A helical minibinder for ribosomal protein uL10

The binder covered a long surface on large ribosomal subunit protein uL10 from Pelagibacter ubique. At one end, acidic side chains bordered a hydrophobic patch. A loop with exposed backbone crossed the middle, and at the other end a helix presented leucines beside basic residues.

Target sequence: MNKEQKKNYISEMETQFQNNEAVMVTHYQGLTMSQLDELRAQMREHGIKFTITKNRITKIALEKTKCKELSNLFTGATAVAFSNDAIISARILSKFAKTNESLKLLGGIMGNEVLDQAAVQNVANLPTLDEARANLVGILATPASKLVSILLARSEKMSSLSPENS

Starting binder, 77 residues in three helices: SEAEAREFRREAEEAMGMMFLHADYLARRDPELGKAQARYYLRVLDEAAGLVGSEADLRIYEDVAGIYRAKLRAILQ

In silico complex, binder last:
């Protein structure tokens, strides 16, 4: 890239990192061109901008944005999904990764919150706005159920460590 | 052990963090729905404390829950 092309790339990426509510970082190493084209088509269908990134100059673009904490993820063959719905983005990427093992989800941003790899996977399972609305009387309990499960497992573990606790 | 206490704290932070992320996501798109979800999560945080089996774990639980109660209450404003 010449100097002008690098400047334009940085400016565009700064805009995308700052203005999108959801940013998801992936490794696409090992995807075929056909698989990558399929992922791009699914992203386009949902209005998600999916961009293969040039790590060194992308890290420059990150510095003045809310996404600067993602800098460490930009090693190897990286691509970024920019969208306004973190749950939809994470779900598409997670589903694609299940059938295309070469795609790895590394982390991202949801609103102003940094997501590690495990958090992106958990976000993919959260109810979308449409799913939450369809469940009009039901408060969706998935994160609450996980908390209760952790507490019950912790209590059970403590009990089983007791010598002859019956 | 200290290692088990750190793992418990991490697991609690992850679960409560998902509650906040979800309520915040909903509130930014449908404020009344998001506020309803935040109120429910606040109730869960208060009631689930009764499932904590030790005083040491309860101190960890309440430290983490204090952080996320504040975040969830901010959604209600």
């Amino acid at each position: 890239m010449n100097k002008e092309q690098k400047k334009n790339y940085i400016s565009e990426m700064e805009t995308q990192f700052q203005n999108n509510e959801a940013v998801m970082v992936t490794h696409y190493q090992g995807l075929t061109m056909s698989q990558l084209d399929e992922l791009r088509a699914q992203m386009r269908e949902h209005g998600i901008k999916f961009t293969i990134t040039k790590n060194r100059i992308t890290k420059i673009a990150l510095e003045k944005t809310k996404c600067k904490e993602l800098s460490n993820l930009f090693t190897g063959a990286t691509a970024v999904a920019f969208s306004n719905d973190a749950i939809i983005s994470a779900r598409i990427l997670s589903k694609f990764a299940k059938t295309n093992e070469s795609l790895k989800l590394l982390g991202g941003i949801m609103g102003n919150e940094v997501l590690d790899q495990a958090a992106v996977q958990n976000v993919a399972n959260l109810p979308t706005l449409d799913e939450a609305r369809a469940n009009l009387v039901g408060i969706l309990a998935t994160p609450a159920s996980k908390l209760v499960s952790i507490l019950l497992a912790r209590s059970e573990k403590m009990s089983s460590l007791s010598p002859e606790n019956s | 052990s200290e290692a088990e206490a750190r793992e418990f704290r991490r697991e609690a932070e992850e679960a409560m963090g998902m509650m906040f992320l979800h309520a915040d996501y909903l509130a930014r798109r449908d404020p009344e729905l998001g506020k309803a979800q935040a109120r429910y999560y606040l109730r869960v945080l208060d009631e689930a404390a009764g499932l904590v089996g030790s005083e040491a774990d309860l101190r960890i639980y309440e430290d983490v829950a204090g952080i996320y109660r504040a975040k969830l209450r901010a959604i209600l404003q």

All structures and outcomes here were computed, and none was measured. Each mutant was built on the best design so far, and its substitutions were carried forward only where stated.

1. Calculations indicated that Q37A with Y41F disfavored complex formation. In the binder's second helix, Gln37 had hydrogen-bonded to the backbone of target Leu140, and Tyr41 had rested against target Pro143. The mutant could not be placed reliably on the target. Losing the amide, the hydroxyl or both may have been responsible.

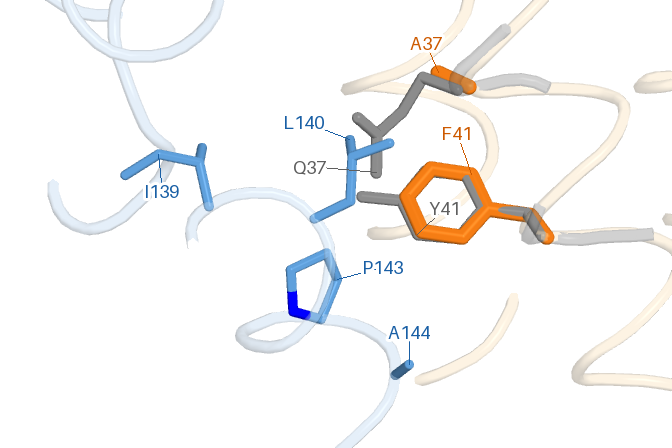
Q37A and Y41F beside target Ile139, Leu140, Pro143 and Ala144, with old side chains gray, new ones orange and target residues blue. Only one of the repeated predictions is pictured each time, with dashes for its possible hydrogen bonds; a bond that most other predictions lack is treated as absent in the text.

2. Set against the starting design, the E4A, L33I, D57G mutant was indistinguishable in predicted binding. Binder Glu4 and Asp57 gave up salt bridges to target Lys157 and Arg154, while position 33 shifted from target Ala132 to Leu129 and Arg133. Binder Glu7 and Glu11 now paired with target Arg154, perhaps compensating for the missing acids.

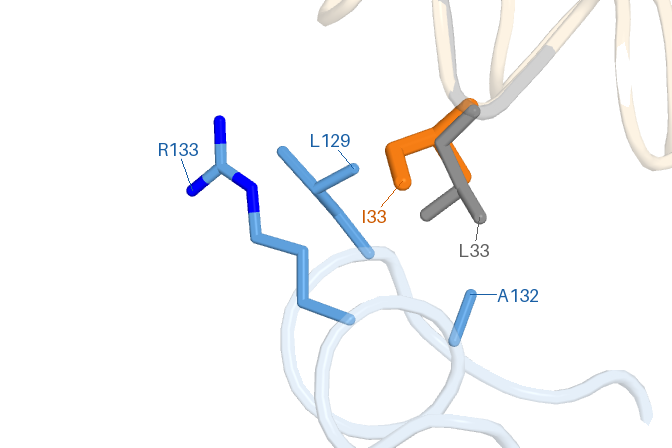
L33I beside target Leu129, Ala132 and Arg133.

3. Modelled with the target, the A5S, Y25R mutant seemed a weaker binder. Binder Ala5 had only grazed the target, but Tyr25 had hydrogen-bonded to target Asp85 and the Leu129 backbone while lying against Ile87, Met110 and Thr128. No dependable binding geometry emerged. Arginine probably could not replace a ring that combined flat packing with hydrogen bonding.

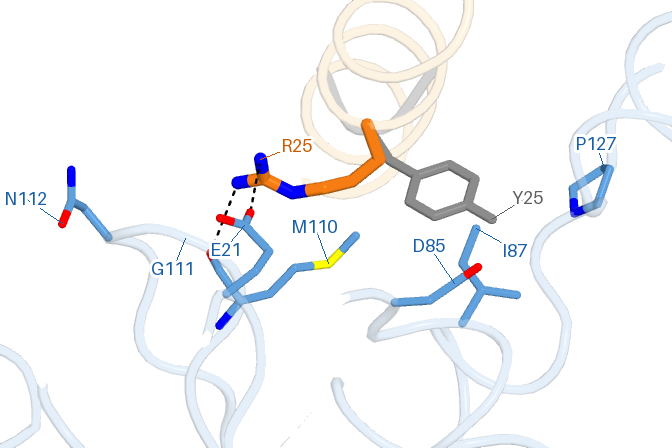
Y25R near target Glu21, Asp85, Ile87 and Met110.

4. With H22I and Q37A, predicted affinity decreased. Binder His22 had lain against target Leu126 and Pro127 and hydrogen-bonded to the latter's backbone. Neither new side chain could donate a hydrogen bond, so both positions presumably lost their hold on the target backbone, although the mutant's placement was uncertain.

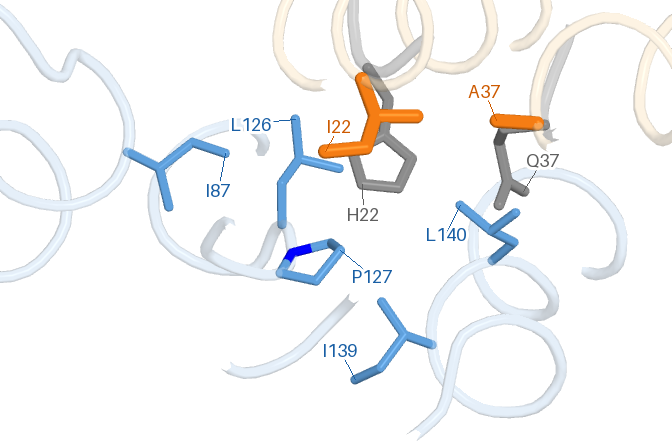
H22I and Q37A near target Leu126, Pro127 and Leu140.

5. Calculations indicated that F20Y with R28V was neutral toward complex formation. Binder Phe20 had touched target Glu113, and binder Arg28 had formed a salt bridge with target Glu21. Neither replacement kept a lasting contact, suggesting that these interactions were dispensable.

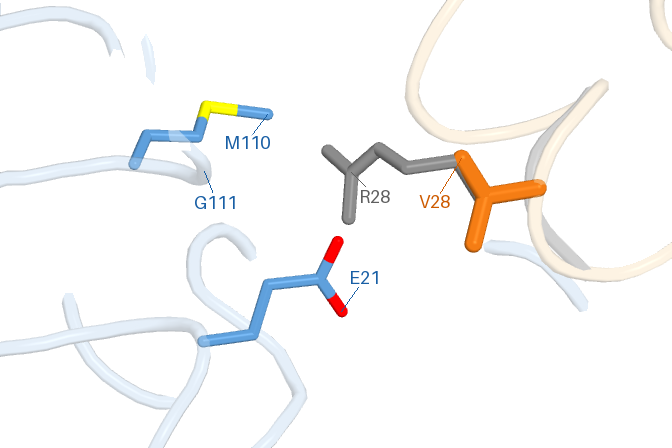
R28V near target Glu21, Met110 and Gly111.

6. Compared with the starting design, the L21P, Y25M mutant had inferior predicted binding. Binder Leu21 had contacted target Met110 and Glu113, beside the patch covered by binder Tyr25. The model gave no trustworthy complex. Proline may have distorted the first helix, and methionine lacked tyrosine's ring and hydroxyl, but the effects could not be separated.

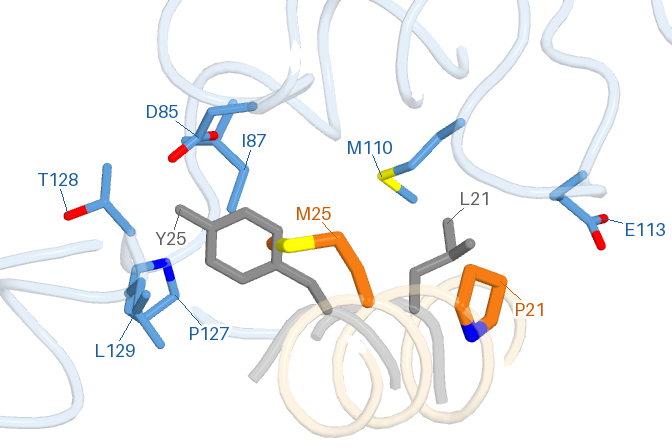
L21P and Y25M near target Asp85, Ile87, Met110 and Glu113.

7. The L33F, V52A mutant appeared to bind more strongly in the model. Binder Leu33 had contacted target Ala132, and the broader phenylalanine also reached Arg133. Binder Arg29 gained packing and a salt bridge with target Asp85, and binder Leu21 reached target Leu115. Binder Ala52 largely lost valine's contact with target Leu151, making the ring the likelier contributor. Both substitutions were carried forward.

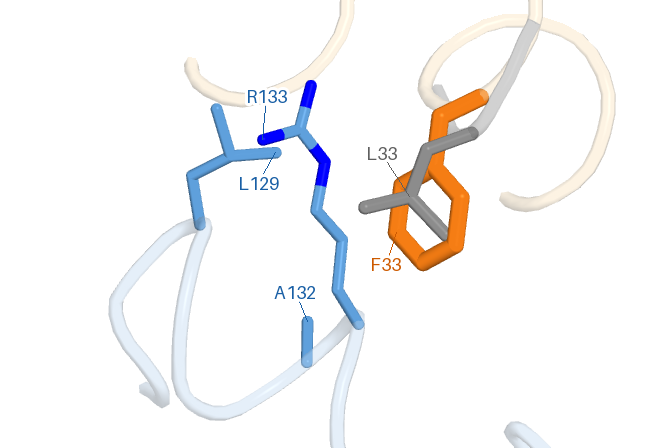
L33F beside target Leu129, Ala132 and Arg133.

8. With F33I and Y61F, computed affinity fell. Binder Ile33 kept target Arg133 but lost Ala132, whereas binder Phe61 preserved tyrosine's contacts with target Leu147 and Leu151. Packing on target Leu115 and Asp85 also diminished. The smaller, branched side chain at position 33 plausibly covered its site less well.

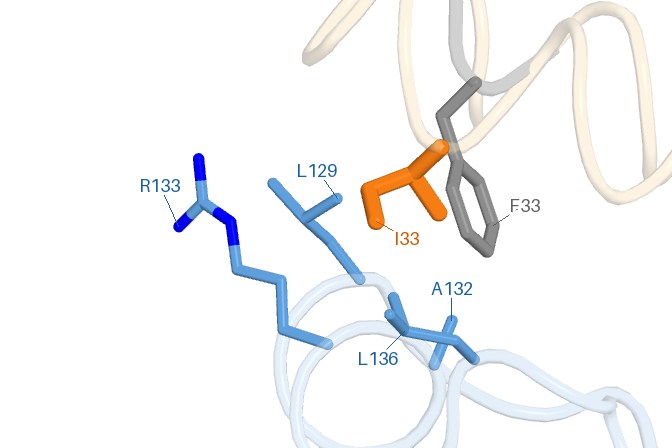
F33I beside target Leu129, Ala132, Arg133 and Leu136.

9. Calculations indicated that A15F, H22M and D30E together strongly disfavored complex formation. Binder Ala15 had sat against target Leu147, His22 had bonded to the backbone of target Pro127, and Asp30 had paired with target Arg133. With no reliable arrangement to inspect, crowding by phenylalanine, a lost hydrogen bond and a displaced charge all remained possible causes.

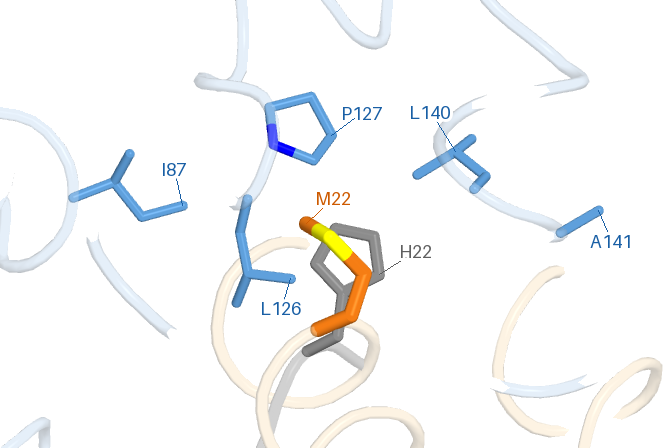
H22M near target Ile87, Leu126 and Pro127.

10. Set against the best design so far, the F33K, L45Y mutant was inferior in predicted binding. Binder Lys33 hydrogen-bonded to the backbone of target Ala132 but no longer touched target Arg133, whose positive charge may have repelled it. Binder position 45 only brushed target Leu147 before and after, so any cost there may have involved the binder's own packing.

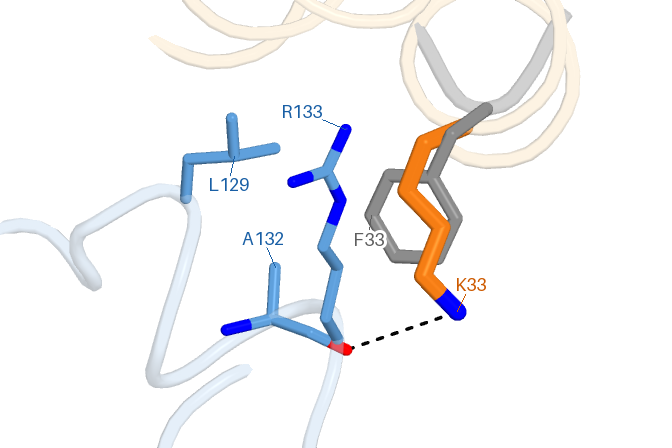
F33K beside target Leu129, Ala132 and Arg133.

11. Modelled in complex, the F33L, V44I, L51F mutant seemed a weaker binder. Binder Leu33 lost target Arg133, Ile44 stayed on target Ala144, and Phe51 retained target Leu151 and Leu152 but lost Val148. This again fitted a preference for a ring at binder position 33, without isolating it.

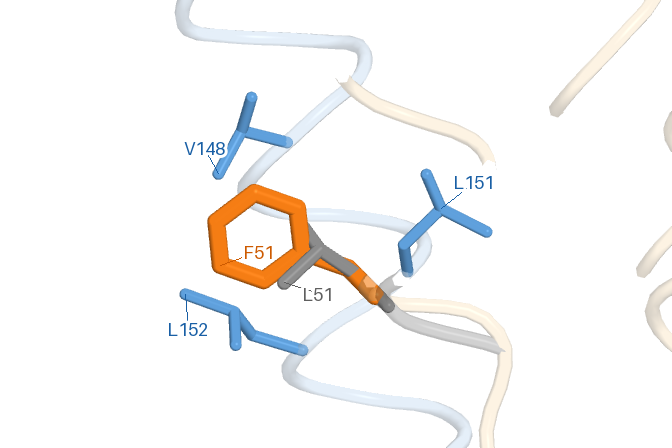
L51F beside target Val148, Leu151 and Leu152.

12. With F8W, R28K and Q37Y, expected affinity decreased. Binder Trp8 kept target Leu151 and Arg154 but lost Ile150. Binder Lys28 paired with target Glu21, and Tyr37 reached target Ala132, where glutamine had by then lacked a persistent contact. A poorer fit of the bulky indole, or the new approach of binder Glu14 to like-charged target Asp116, may have outweighed those gains.

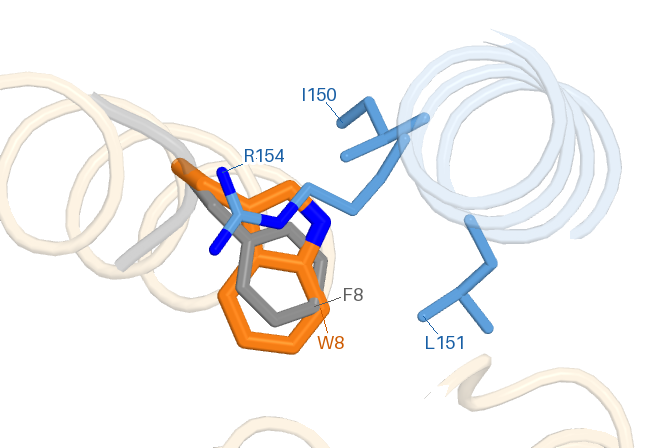
F8W beside target Ile150, Leu151 and Arg154.

13. Calculations indicated that E14Q, F20P and Y40D together favored complex formation. Binder Glu14 had hydrogen-bonded to target Asn122, Phe20 had touched target Glu113, and Tyr40 had skimmed target Leu140 and Ala144. None of the replacements engaged the target consistently, and binder Arg29 let go of target Asp85. The contacts did not explain the gain. All three substitutions were carried forward.

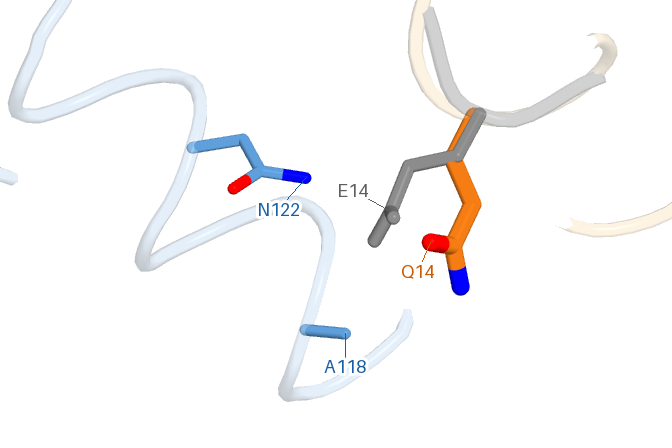
E14Q near target Ala118 and Asn122.

14. Compared with the best design so far, the L26Y, L45V mutant had far inferior predicted binding. Binder Tyr26 kept leucine's contact with target Leu129, adding Thr128 and a hydrogen bond to the Pro127 backbone. However, binder Asp30 lost target Leu129 and binder Phe33 lost target Arg133, suggesting that the larger ring displaced its neighbors. Binder Val45, still marginal to the interface, may also have loosened the fold.

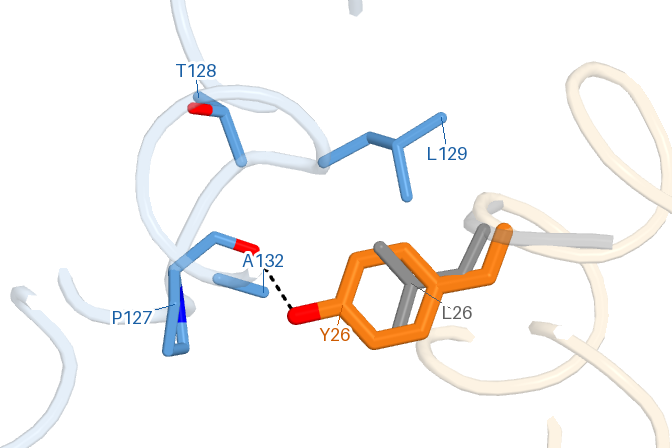
L26Y beside target Pro127, Thr128, Leu129 and Ala132.

15. The F8M, A12E mutant seemed a stronger binder when modelled. Binder Ala12 had scarcely reached target Ile150, whereas glutamate lay along target Leu147 and Leu151 and formed a salt bridge with Arg154. Its hydrocarbon stem and charged tip plausibly suited this mixed surface. Binder Met8 traded target Ile150 and Leu151 for Ala153 while keeping Arg154. The gain came even though binder Asp57 left that arginine and binder Arg9 approached it. Both substitutions were carried forward.

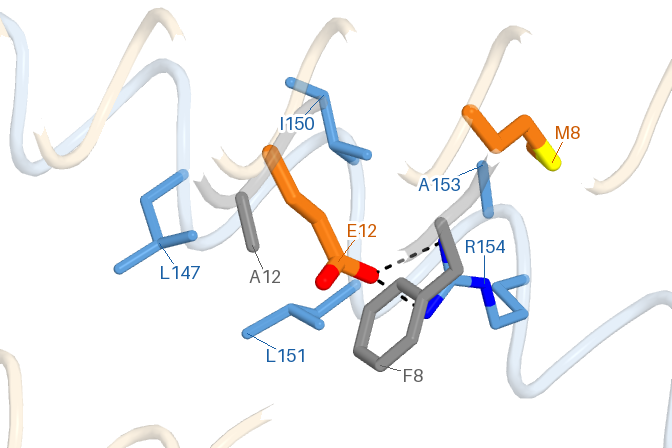
F8M and A12E beside target Leu147, Ile150, Leu151, Ala153 and Arg154.

16. With E11L and L45R, predicted affinity declined. Binder position 11 still contacted target Ile150, and position 45 still only grazed target Leu147. Binder Glu12 and Leu51 lost target Leu151, while binder Ala48 gained it and Leu147. Replacing leucine with a charged residue may have shifted the second helix.

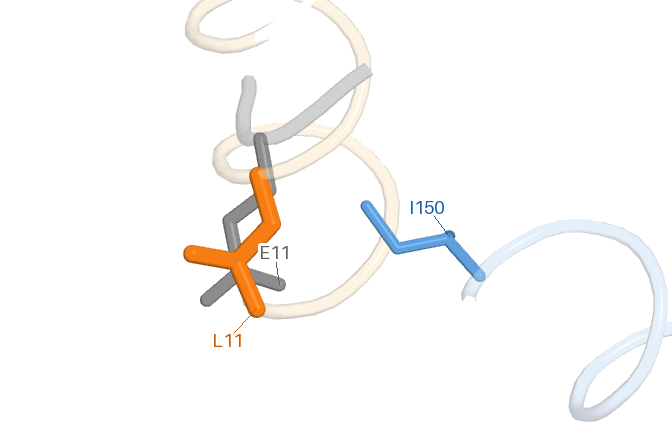
E11L beside target Ile150.

The best design overall was mutant 15, carrying F8M, A12E, E14Q, F20P, L33F, Y40D and V52A. Its interface was confidently modelled, and its predicted binding was far better than that of the starting design.

Final sequence: SEAEAREMRREEEQAMGMMPLHADYLARRDPEFGKAQARDYLRVLDEAAGLAGSEADLRIYEDVAGIYRAKLRAILQ

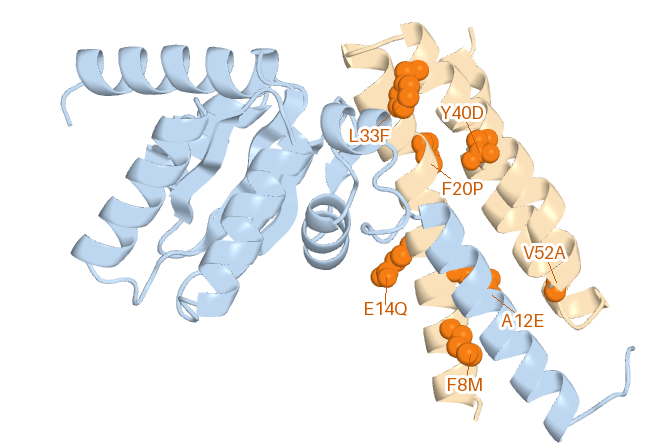
The whole final complex, with the target pale blue, the binder pale orange and side chains that differ from the start as orange spheres.

The predictions favored an interface carried mainly by the binder's first helix. Binder Tyr25 supplied a ring and hydroxyl at target Asp85, Ile87 and Met110, and binder His22 supplied a donor for the backbone of target Pro127, with binder Leu21 and Leu26 packing alongside. Binder Ala15, Met16, Met18 and Met19 gave nonpolar cover around target Val123, Pro143 and Leu147, although the methionines were never varied. The favored combinations also placed binder Phe33 against target Ala132 and Arg133, and binder Met8 and Glu12 around target Arg154.

The predictions disfavored mutants that replaced binder His22, Tyr25, Gln37 or Leu45, removed the ring at position 33, or put bulky rings at 15 or 26. They tolerated the loss of contacts at binder positions 4, 14, 20, 28 and 57. Because every mutant combined substitutions, each preference for a single position remained an inference.